Interviewer: The target is the phosphocarrier protein HPr, from the Terrabacteria group: MKTIEYTIKNSIGLHARPAAIFVKKANEFISDIKILKDGKEANAKSIINVMSLGAVKGSEISLQAKGDDESEALDALTELLDSFVEEY

The starting minibinder is: SAELERNIKAFVDAVSAYFRKRKEGKSVKDIVDRLAAILVVMGGIDDDDFDEVEELLASSSSPEEAARRILERFGFKGADRVVEEVREHVESQ

Predicted complex (target, then binder):
Amino acid sequence: MKTIEYTIKNSIGLHARPAAIFVKKANEFISDIKILKDGKEANAKSIINVMSLGAVKGSEISLQAKGDDESEALDALTELLDSFVEEY
Amino acid sequence: SAELERNIKAFVDAVSAYFRKRKEGKSVKDIVDRLAAILVVMGGIDDDDFDEVEELLASSSSPEEAARRILERFGFKGADRVVEEVREHVESQ
């Protein structure tokens, strides 16, 4: 299991469009992936779970991945989150 | 799969909520965005399709009609079953 810390940087956070893109990317990986925020836990592969977190710009989250592709999953998701700064 | 079932349930809830909010004269912006995001995850649309989803919702007279038109427009399988779930959900309100 691998865990990283991430601070949400994009203006609208993990709302509708960026959340959907994030969830689709997470579903490309075999690993179980969770997002933790303010004591809440979300399945990163569930759009309803991710949108329910209320992650906005400045939110501190933890990404956890457990599985054979856990490192690749976290690298890809971090890169994706960084890309939202330019688009969202 | 469990994820597909969660997404179908979320879609059914959201379509029904859209029509309830529209009838009450409340803003539908957040629910349209939620619906479109669910459809992106279900695999039939991308973020360029959000305006068309809104148009299909706005031009439909019932949750059942909107669900059928959206699911058929974007090629989702099993539309008949999901439309029946929408009808049952609306009737239980």
């Amino acid at each position: 299991m691998k865990t990283i810390e991430y601070t949400i940087k994009n203006s609208i956070g993990l709302h509708a469009r960026p959340a959907a893109i994030f969830v689709k990317k997470a579903n490309e990986f075999i690993s179980d992936i969770k997002i933790l925020k303010d004591g809440k836990e979300a399945n990163a592969k569930s759009i309803i779970n991710v949108m329910s977190l209320g992650a906005v710009k400045g939110s501190e989250i933890s990404l956890q991945a457990k599985g054979d592709d856990e490192s690749e999953a976290l690298d890809a998701l971090t890169e994706l989150l960084d890309s939202f700064v330019e688009e969202y | 799969s469990a994820e597909l079932e969660r997404n179908i349930k979320a879609f059914v809830d959201a379509v029904s909520a859209y029509f309830r909010k529209r009838k009450e004269g409340k803003s539908v912006k957040d629910i349209v965005d939620r619906l479109a995001a669910i459809l992106v995850v279900m695999g039939g649309i991308d973020d360029d399709d959000f305006d068309e989803v809104e148009e299909l919702l706005a031009s439909s007279s019932s949750p059942e009609e909107a669900a059928r038109r959206i699911l058929e427009r974007f090629g989702f399988k099993g539309a008949d079953r999901v439309v029946e779930e929408v009808r049952e959900h609306v009737e239980s309100q």

Where do they meet?

Designer: The site comprises the target's helical residues R17, A20, I21, V23, K24, I47, I48 and M51, and its loop residues H15, A16, K45, S46 and Y88. The binder's second helix lays D33, R34, A37, I38, V40 and V41 across it. Its first helix contributes E3 and A10, and its third D47 and F50. Every structure, and every rise, fall or tie in binding, is a computational estimate rather than a measurement.

Interviewer: Each round changes the parent sequence, the best binder so far. First comes R6W+V41P. R6 grazes the target's S46, and V41 rests on its A20, V23 and I47. What happens to binding?

Designer: It likely goes down, and the parent stays. No reliable bound arrangement emerges. Proline probably disrupts the second helix, though the bulky tryptophan may share the blame.

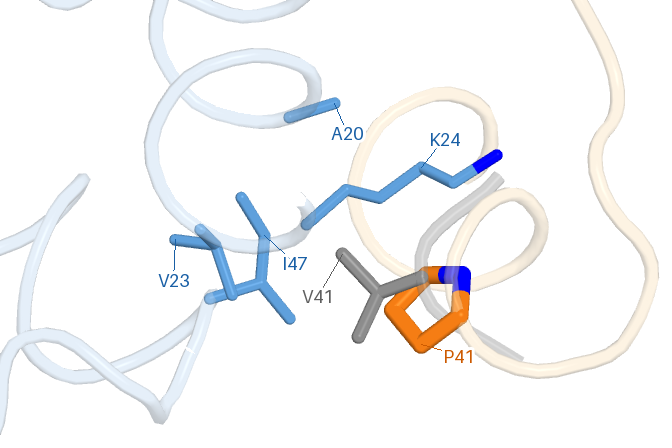
V41P laid onto the parent's pose near target A20, V23, K24 and I47, with the old side chain gray, the new one orange and target residues blue. The close-ups each come from a single predicted structure, whose polar contacts are dashed; the text counts only contacts that most of the models share.

Interviewer: In R34M+I45E, R34 lies against the target's M51, while I45, in a loop, has no steady partner. Would this variant be preferred?

Designer: Yes, it is predicted to bind better and becomes the parent. M34 touches both I48 and M51 on the target, while E45 stays free. The binder's R6 gains hydrogen bonds to target N27 and the K45 backbone, though its D33, D47 and F50 lose contacts. Flexible, uncharged methionine plausibly suits that greasy patch, but this round cannot separate the changes.

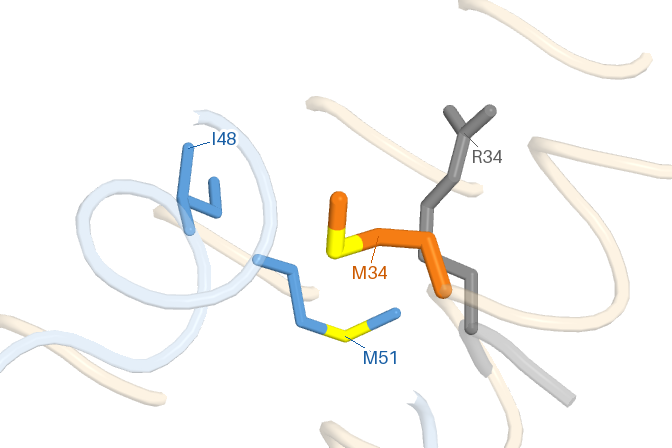
R34M beside target I48 and M51.

Interviewer: Take M34A+D46G+D48Q. M34 covers the target's I48 and M51, D46 has a backbone hydrogen bond with target R17, and D48 brushes that arginine. Gain, loss or neutral?

Designer: A predicted loss, so we keep the parent. A34 hardly reaches its partners, and neither G46 nor Q48 holds a contact. Lost hydrophobic coverage and less negative charge near target R17 could both contribute, despite a new salt bridge to it from the binder's D47.

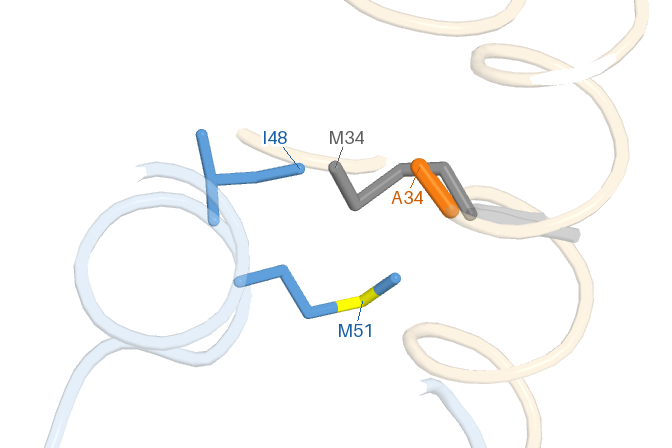
M34A with target I48 and M51.

Interviewer: V40 sits on the target's A20. Were the binder to carry V40L, how would it fare?

Designer: Likely better, and this is the new parent. L40 keeps target A20 and extends to R17, although the binder's D46 loses its backbone hydrogen bond there. Leucine's extra reach and its greater liking for helices may both help.

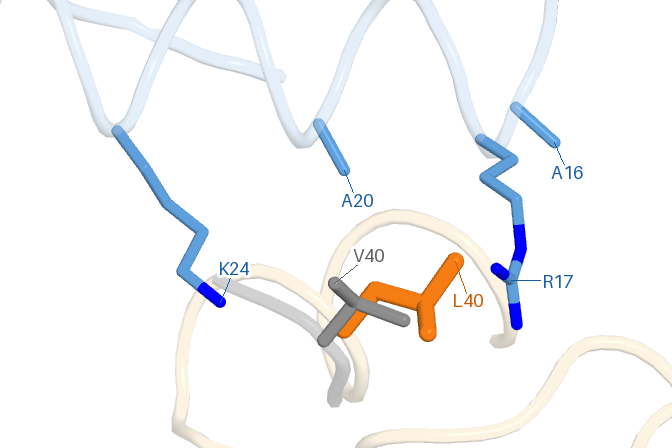
V40L among target A16, R17, A20 and K24.

Interviewer: What happens with M34R, which puts arginine back where methionine meets the target's I48 and M51?

Designer: Binding likely falls, so methionine stays. R34 retains target I48 but loses M51, and the binder's R6 and L40 also shed contacts. Because this change comes alone, it supports the idea that the patch prefers a nonpolar side chain to a charged one.

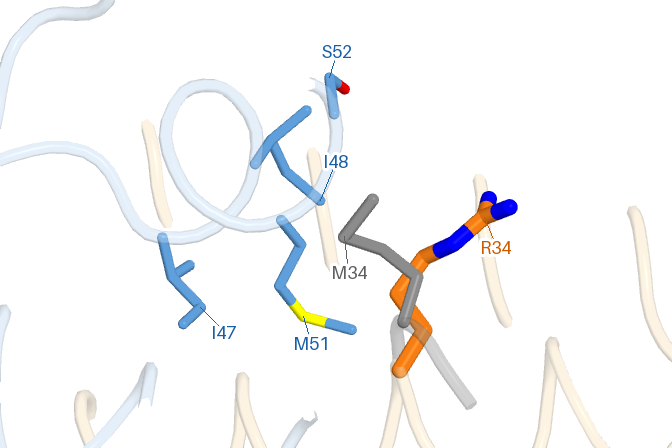
M34R near target I47, I48, M51 and S52.

Interviewer: Now E3Q+A37I+V41Q. E3 touches the target's N27, A37 its A16, I47 and M51, and V41 its A20, V23, K24 and I47. Would this be preferred?

Designer: No, the parent is predicted to bind far better. The variant has no dependable pose. Isoleucine may crowd a tight spot, and glutamine brings a polar group into a nonpolar contact, but neither is tested alone.

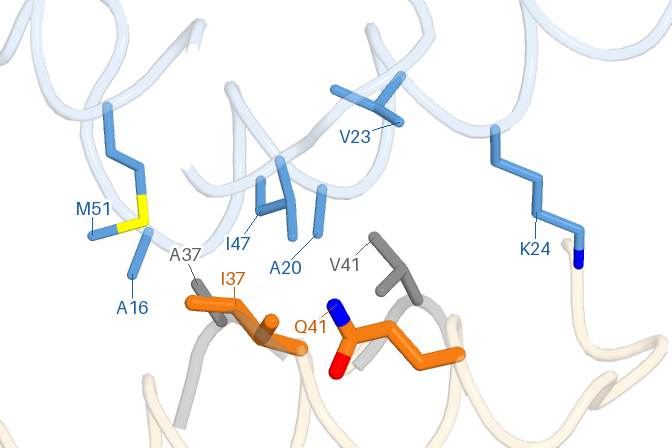
A37I and V41Q facing target A16, A20, V23, K24, I47 and M51.

Interviewer: V32A+L39F+G43A changes second-helix residues that have no steady contact with the target. How would you label it?

Designer: A large predicted gain, and all three carry forward. The new residues make no steady target contact either, but the pose shifts. The binder's E3 moves from target N27 to S46, I38 meets target M51, and F50 meets target R17, while R6 loses its hydrogen bonds. The contacts don't readily explain so large a gain. Alanine in place of glycine may steady the helix, and phenylalanine may adjust internal packing, but the credit belongs to the set.

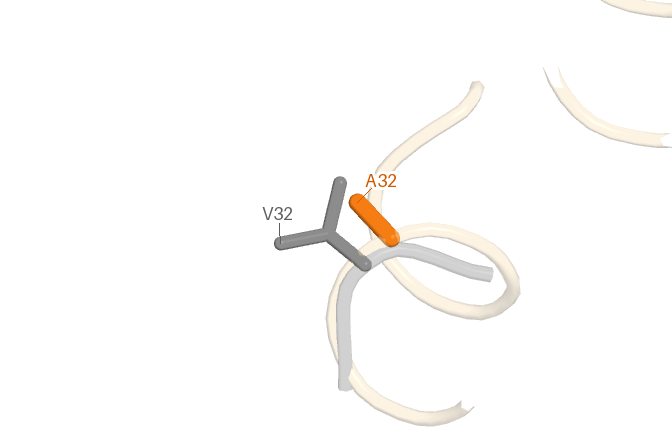
V32A with the earlier binder laid onto the variant's pose, and no target residue close enough to be drawn.

Interviewer: Consider A37E+V41R+D47E. A37 meets the target's A16 and I47, and V41 its A20, V23 and I47. D47 has a salt bridge and a backbone hydrogen bond with target R17, and leans on I21. How would the variant fare?

Designer: Likely far worse, with no trustworthy pose, so the parent stands. Burying long, charged side chains against a nonpolar surface is the probable cost. The effect of D47E can't be read separately.

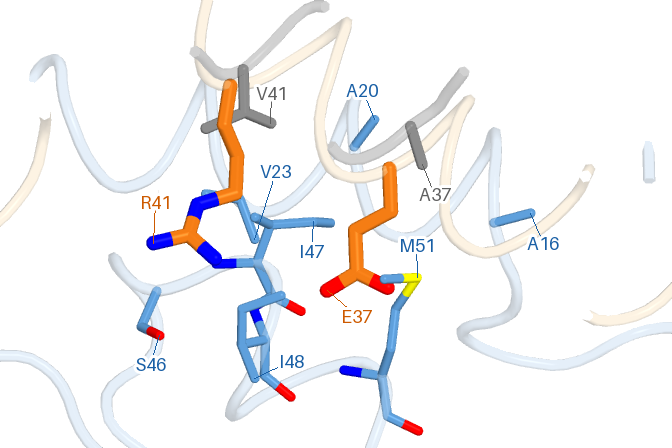
A37E and V41R laid onto the parent's pose, near target A16, A20, V23, I47 and M51.

Interviewer: N7 only skims the target's I47 and I48. What does N7E do to binding?

Designer: It likely stays put, and the parent is retained. E7 skims the same pair, while the binder's A37 and F50 lose contact with target I47 and A16, respectively. Position 7 may be exposed enough to keep its charge in water.

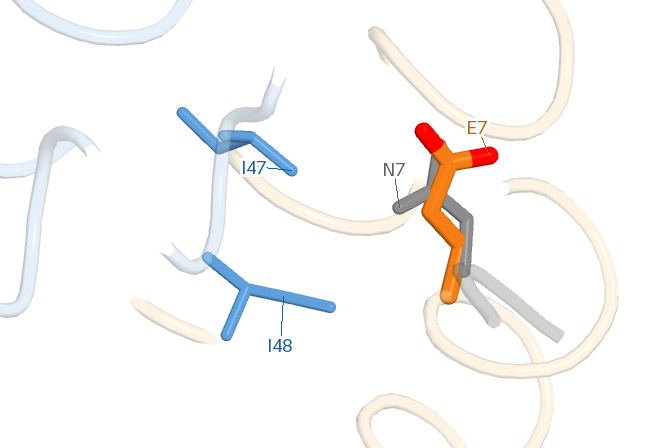
N7E next to target I47 and I48.

Interviewer: And N7F+D33Q+D48W? N7 has those light contacts, D33 rests on the target's A16, and D48 just reaches its R17. Would this be preferred?

Designer: No, the parent is expected to bind far better, and the variant can't be placed with confidence. Large rings might crowd the rim, and removing the aspartates could weaken attraction to the target's positive residues. The cause remains unresolved.

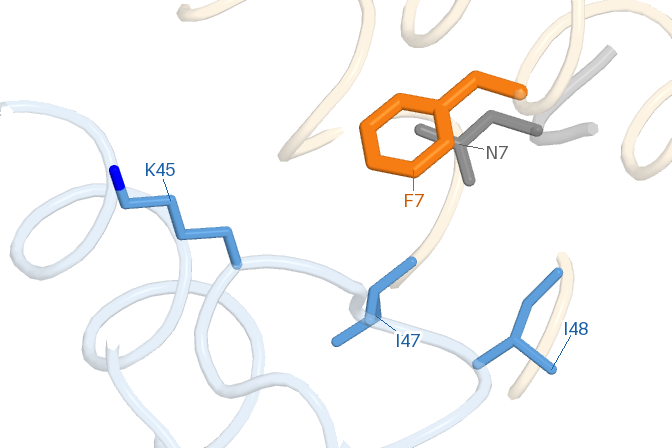
N7F by target K45, I47 and I48.

Interviewer: D48S alters that same glancing contact with the target's R17. Gain, loss or neutral?

Designer: Neutral in the predictions, so the parent keeps D48. Serine has no steady partner, and the binder's G44 picks up a backbone hydrogen bond with target K24. This particular negative charge appears dispensable.

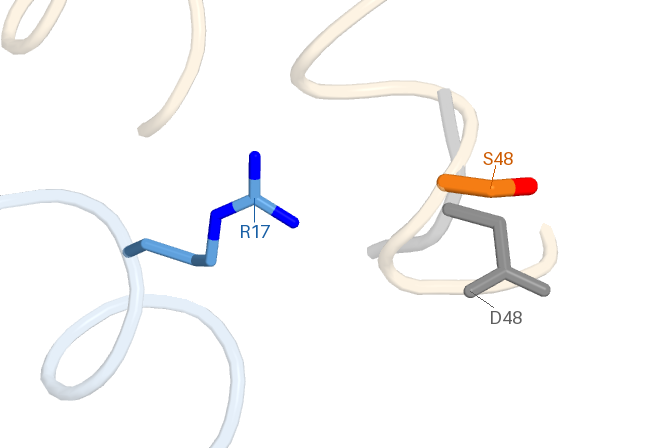
D48S near target R17.

Interviewer: F50 lies against the target's A16 and R17. How would a binder carrying F50Y fare?

Designer: Likely on par with the parent, which stays. Y50 touches the same residues. The ring presumably does the work, with little added by the hydroxyl.

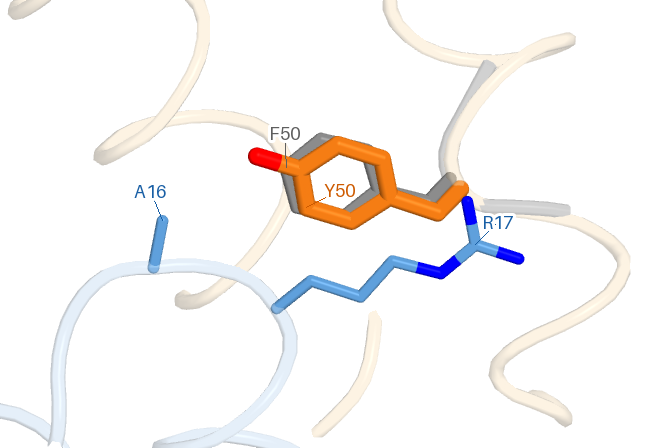
F50Y against target A16 and R17.

Interviewer: D51 forms a salt bridge with the target's R17. What happens with D51E?

Designer: Binding likely holds level, and the change isn't adopted. E51 keeps the bridge, probably because arginine is flexible enough to meet a carboxylate at either length.

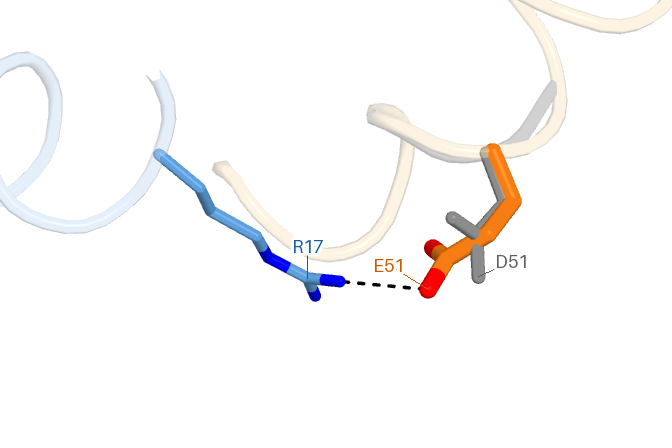
D51E with target R17.

Interviewer: In E3Q+A37G+D51L, E3 touches the target's S46, A37 its A16 and I47, and D51 pairs with its R17. Would this displace the parent?

Designer: No, the parent is predicted to bind far better. No convincing complex forms in the model. Glycine removes a contacting methyl group and tends to loosen helices, while leucine cannot make a salt bridge. Either could matter, as could E3Q.

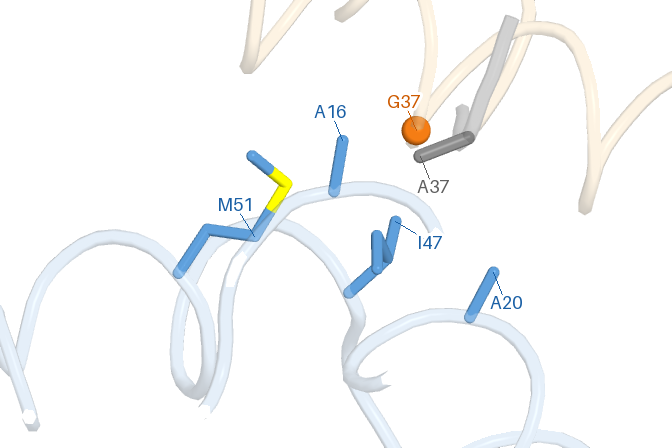
A37G opposite target A16, A20, I47 and M51.

Interviewer: A10 sits against the target's I48. What label does A10L get?

Designer: A predicted loss, so alanine remains. L10 still touches target I48, and new hydrogen bonds appear with target K24 and Y88, but the binder's I38 comes off target M51. The larger side chain may nudge the helices out of their best fit, which the added bonds apparently don't repay.

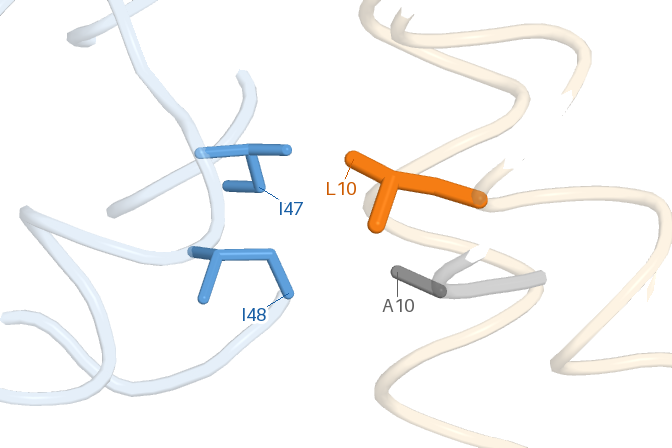
A10L beside target I47 and I48.

Interviewer: Next is E3G+I38R+E45R. E3 contacts the target's S46, I38 its M51, and E45 has a backbone hydrogen bond with its K24. How would this fare?

Designer: Likely far worse, without a credible pose, and the parent is unchanged. R38 would put charge on the hydrophobic patch, R45 might repel target K24, and G3 could fray the first helix. These are possibilities that the round can't tell apart.

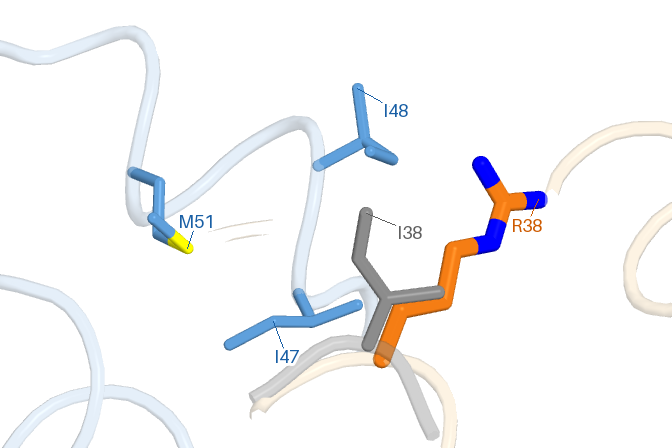
I38R near target I47, I48 and M51.

Interviewer: What happens with A37E alone, where alanine nestles against the target's A16 and I47?

Designer: Binding likely drops sharply, so A37 stays. No reliable pose is found, which shows that this change by itself can undo the modelled interface. Together with the isoleucine and glycine variants, though those carry other changes, it suggests a snug nonpolar space suited to a methyl group.

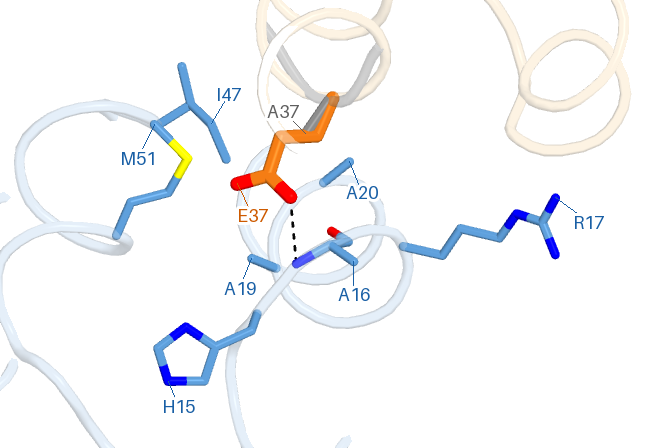
A37E among target H15, A16, R17, A20, I47 and M51.

Interviewer: In the current pose, both L40 and G44 only graze the target's K24. Would L40I+G44S be preferred?

Designer: No, neither is predicted to bind better, and we keep the parent. I40 lightly touches target A20 and K24, and S44 has no steady contact. Since the pose shift, position 40 seems peripheral enough to accept either shape.

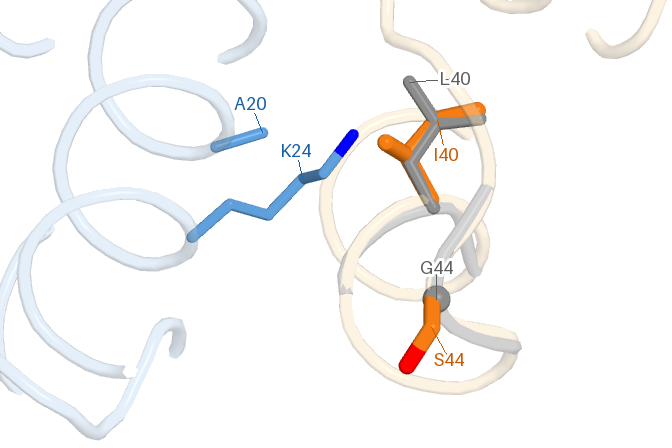
L40I and G44S near target A20 and K24.

Interviewer: Take N7Y+E45R+F50D. N7 brushes the target's I47 and I48, E45 has its backbone bond with target K24, and F50 covers target A16 and R17. Gain, loss or neutral?

Designer: A large predicted loss, with the pose left uncertain, so the parent holds. Losing the ring at 50, adding bulk at 7 and reversing the charge at 45 could each contribute.

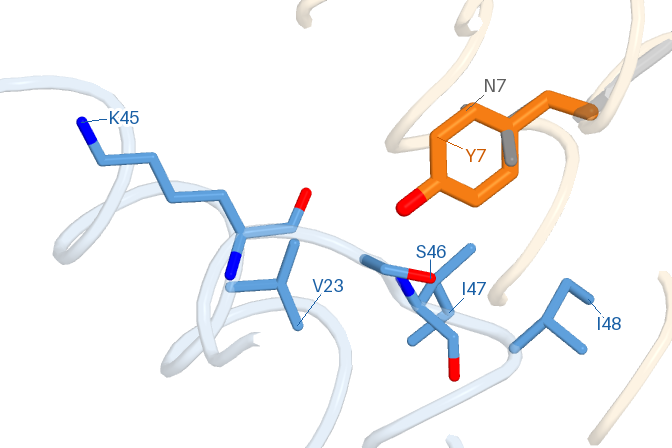
N7Y laid onto the parent's pose, near target V23, K45, S46, I47 and I48.

Interviewer: Which design comes out best overall?

Designer: The one carrying V32A+R34M+L39F+V40L+G43A+I45E. It has a confidently modelled interface and is predicted to bind far better than the start. Its sequence is: SAELERNIKAFVDAVSAYFRKRKEGKSVKDIADMLAAIFLVMAGEDDDDFDEVEELLASSSSPEEAARRILERFGFKGADRVVEEVREHVESQ

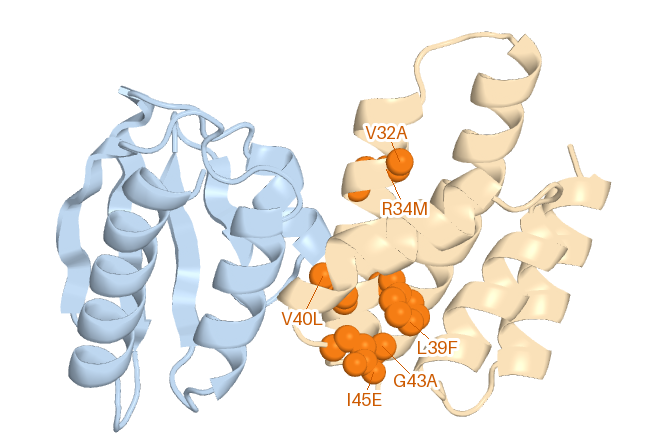
The whole final complex, with the target pale blue, the binder pale orange and side chains that differ from the start as orange spheres.

Interviewer: So what does this target want from a binder?

Designer: The predictions favor a close-fitting, nonpolar face on the second helix. The binder's A37 sits against target A16 and I47, V41 against target A20, V23 and I47, and M34 and I38 against target M51. Small A10 suits target I48. Beside this core, target R17 is met by acidic residues at binder positions 47 and 51 and an aromatic ring at 50, with either aspartate or glutamate at 51 and either phenylalanine or tyrosine at 50. The binder's E3, D33 and E45 line the rim.

Away from direct contact, the predictions favor A32, F39 and A43 as a set, while modest swaps at 7, 40, 44 and 48 make little difference in the final pose. They argue against glutamate at 37, arginine at 34 and extra bulk at 10. On the weaker evidence of combined changes, they also disfavor other replacements for A37, proline or polar residues at 41, arginine at 38 or 45, and large rings at 7.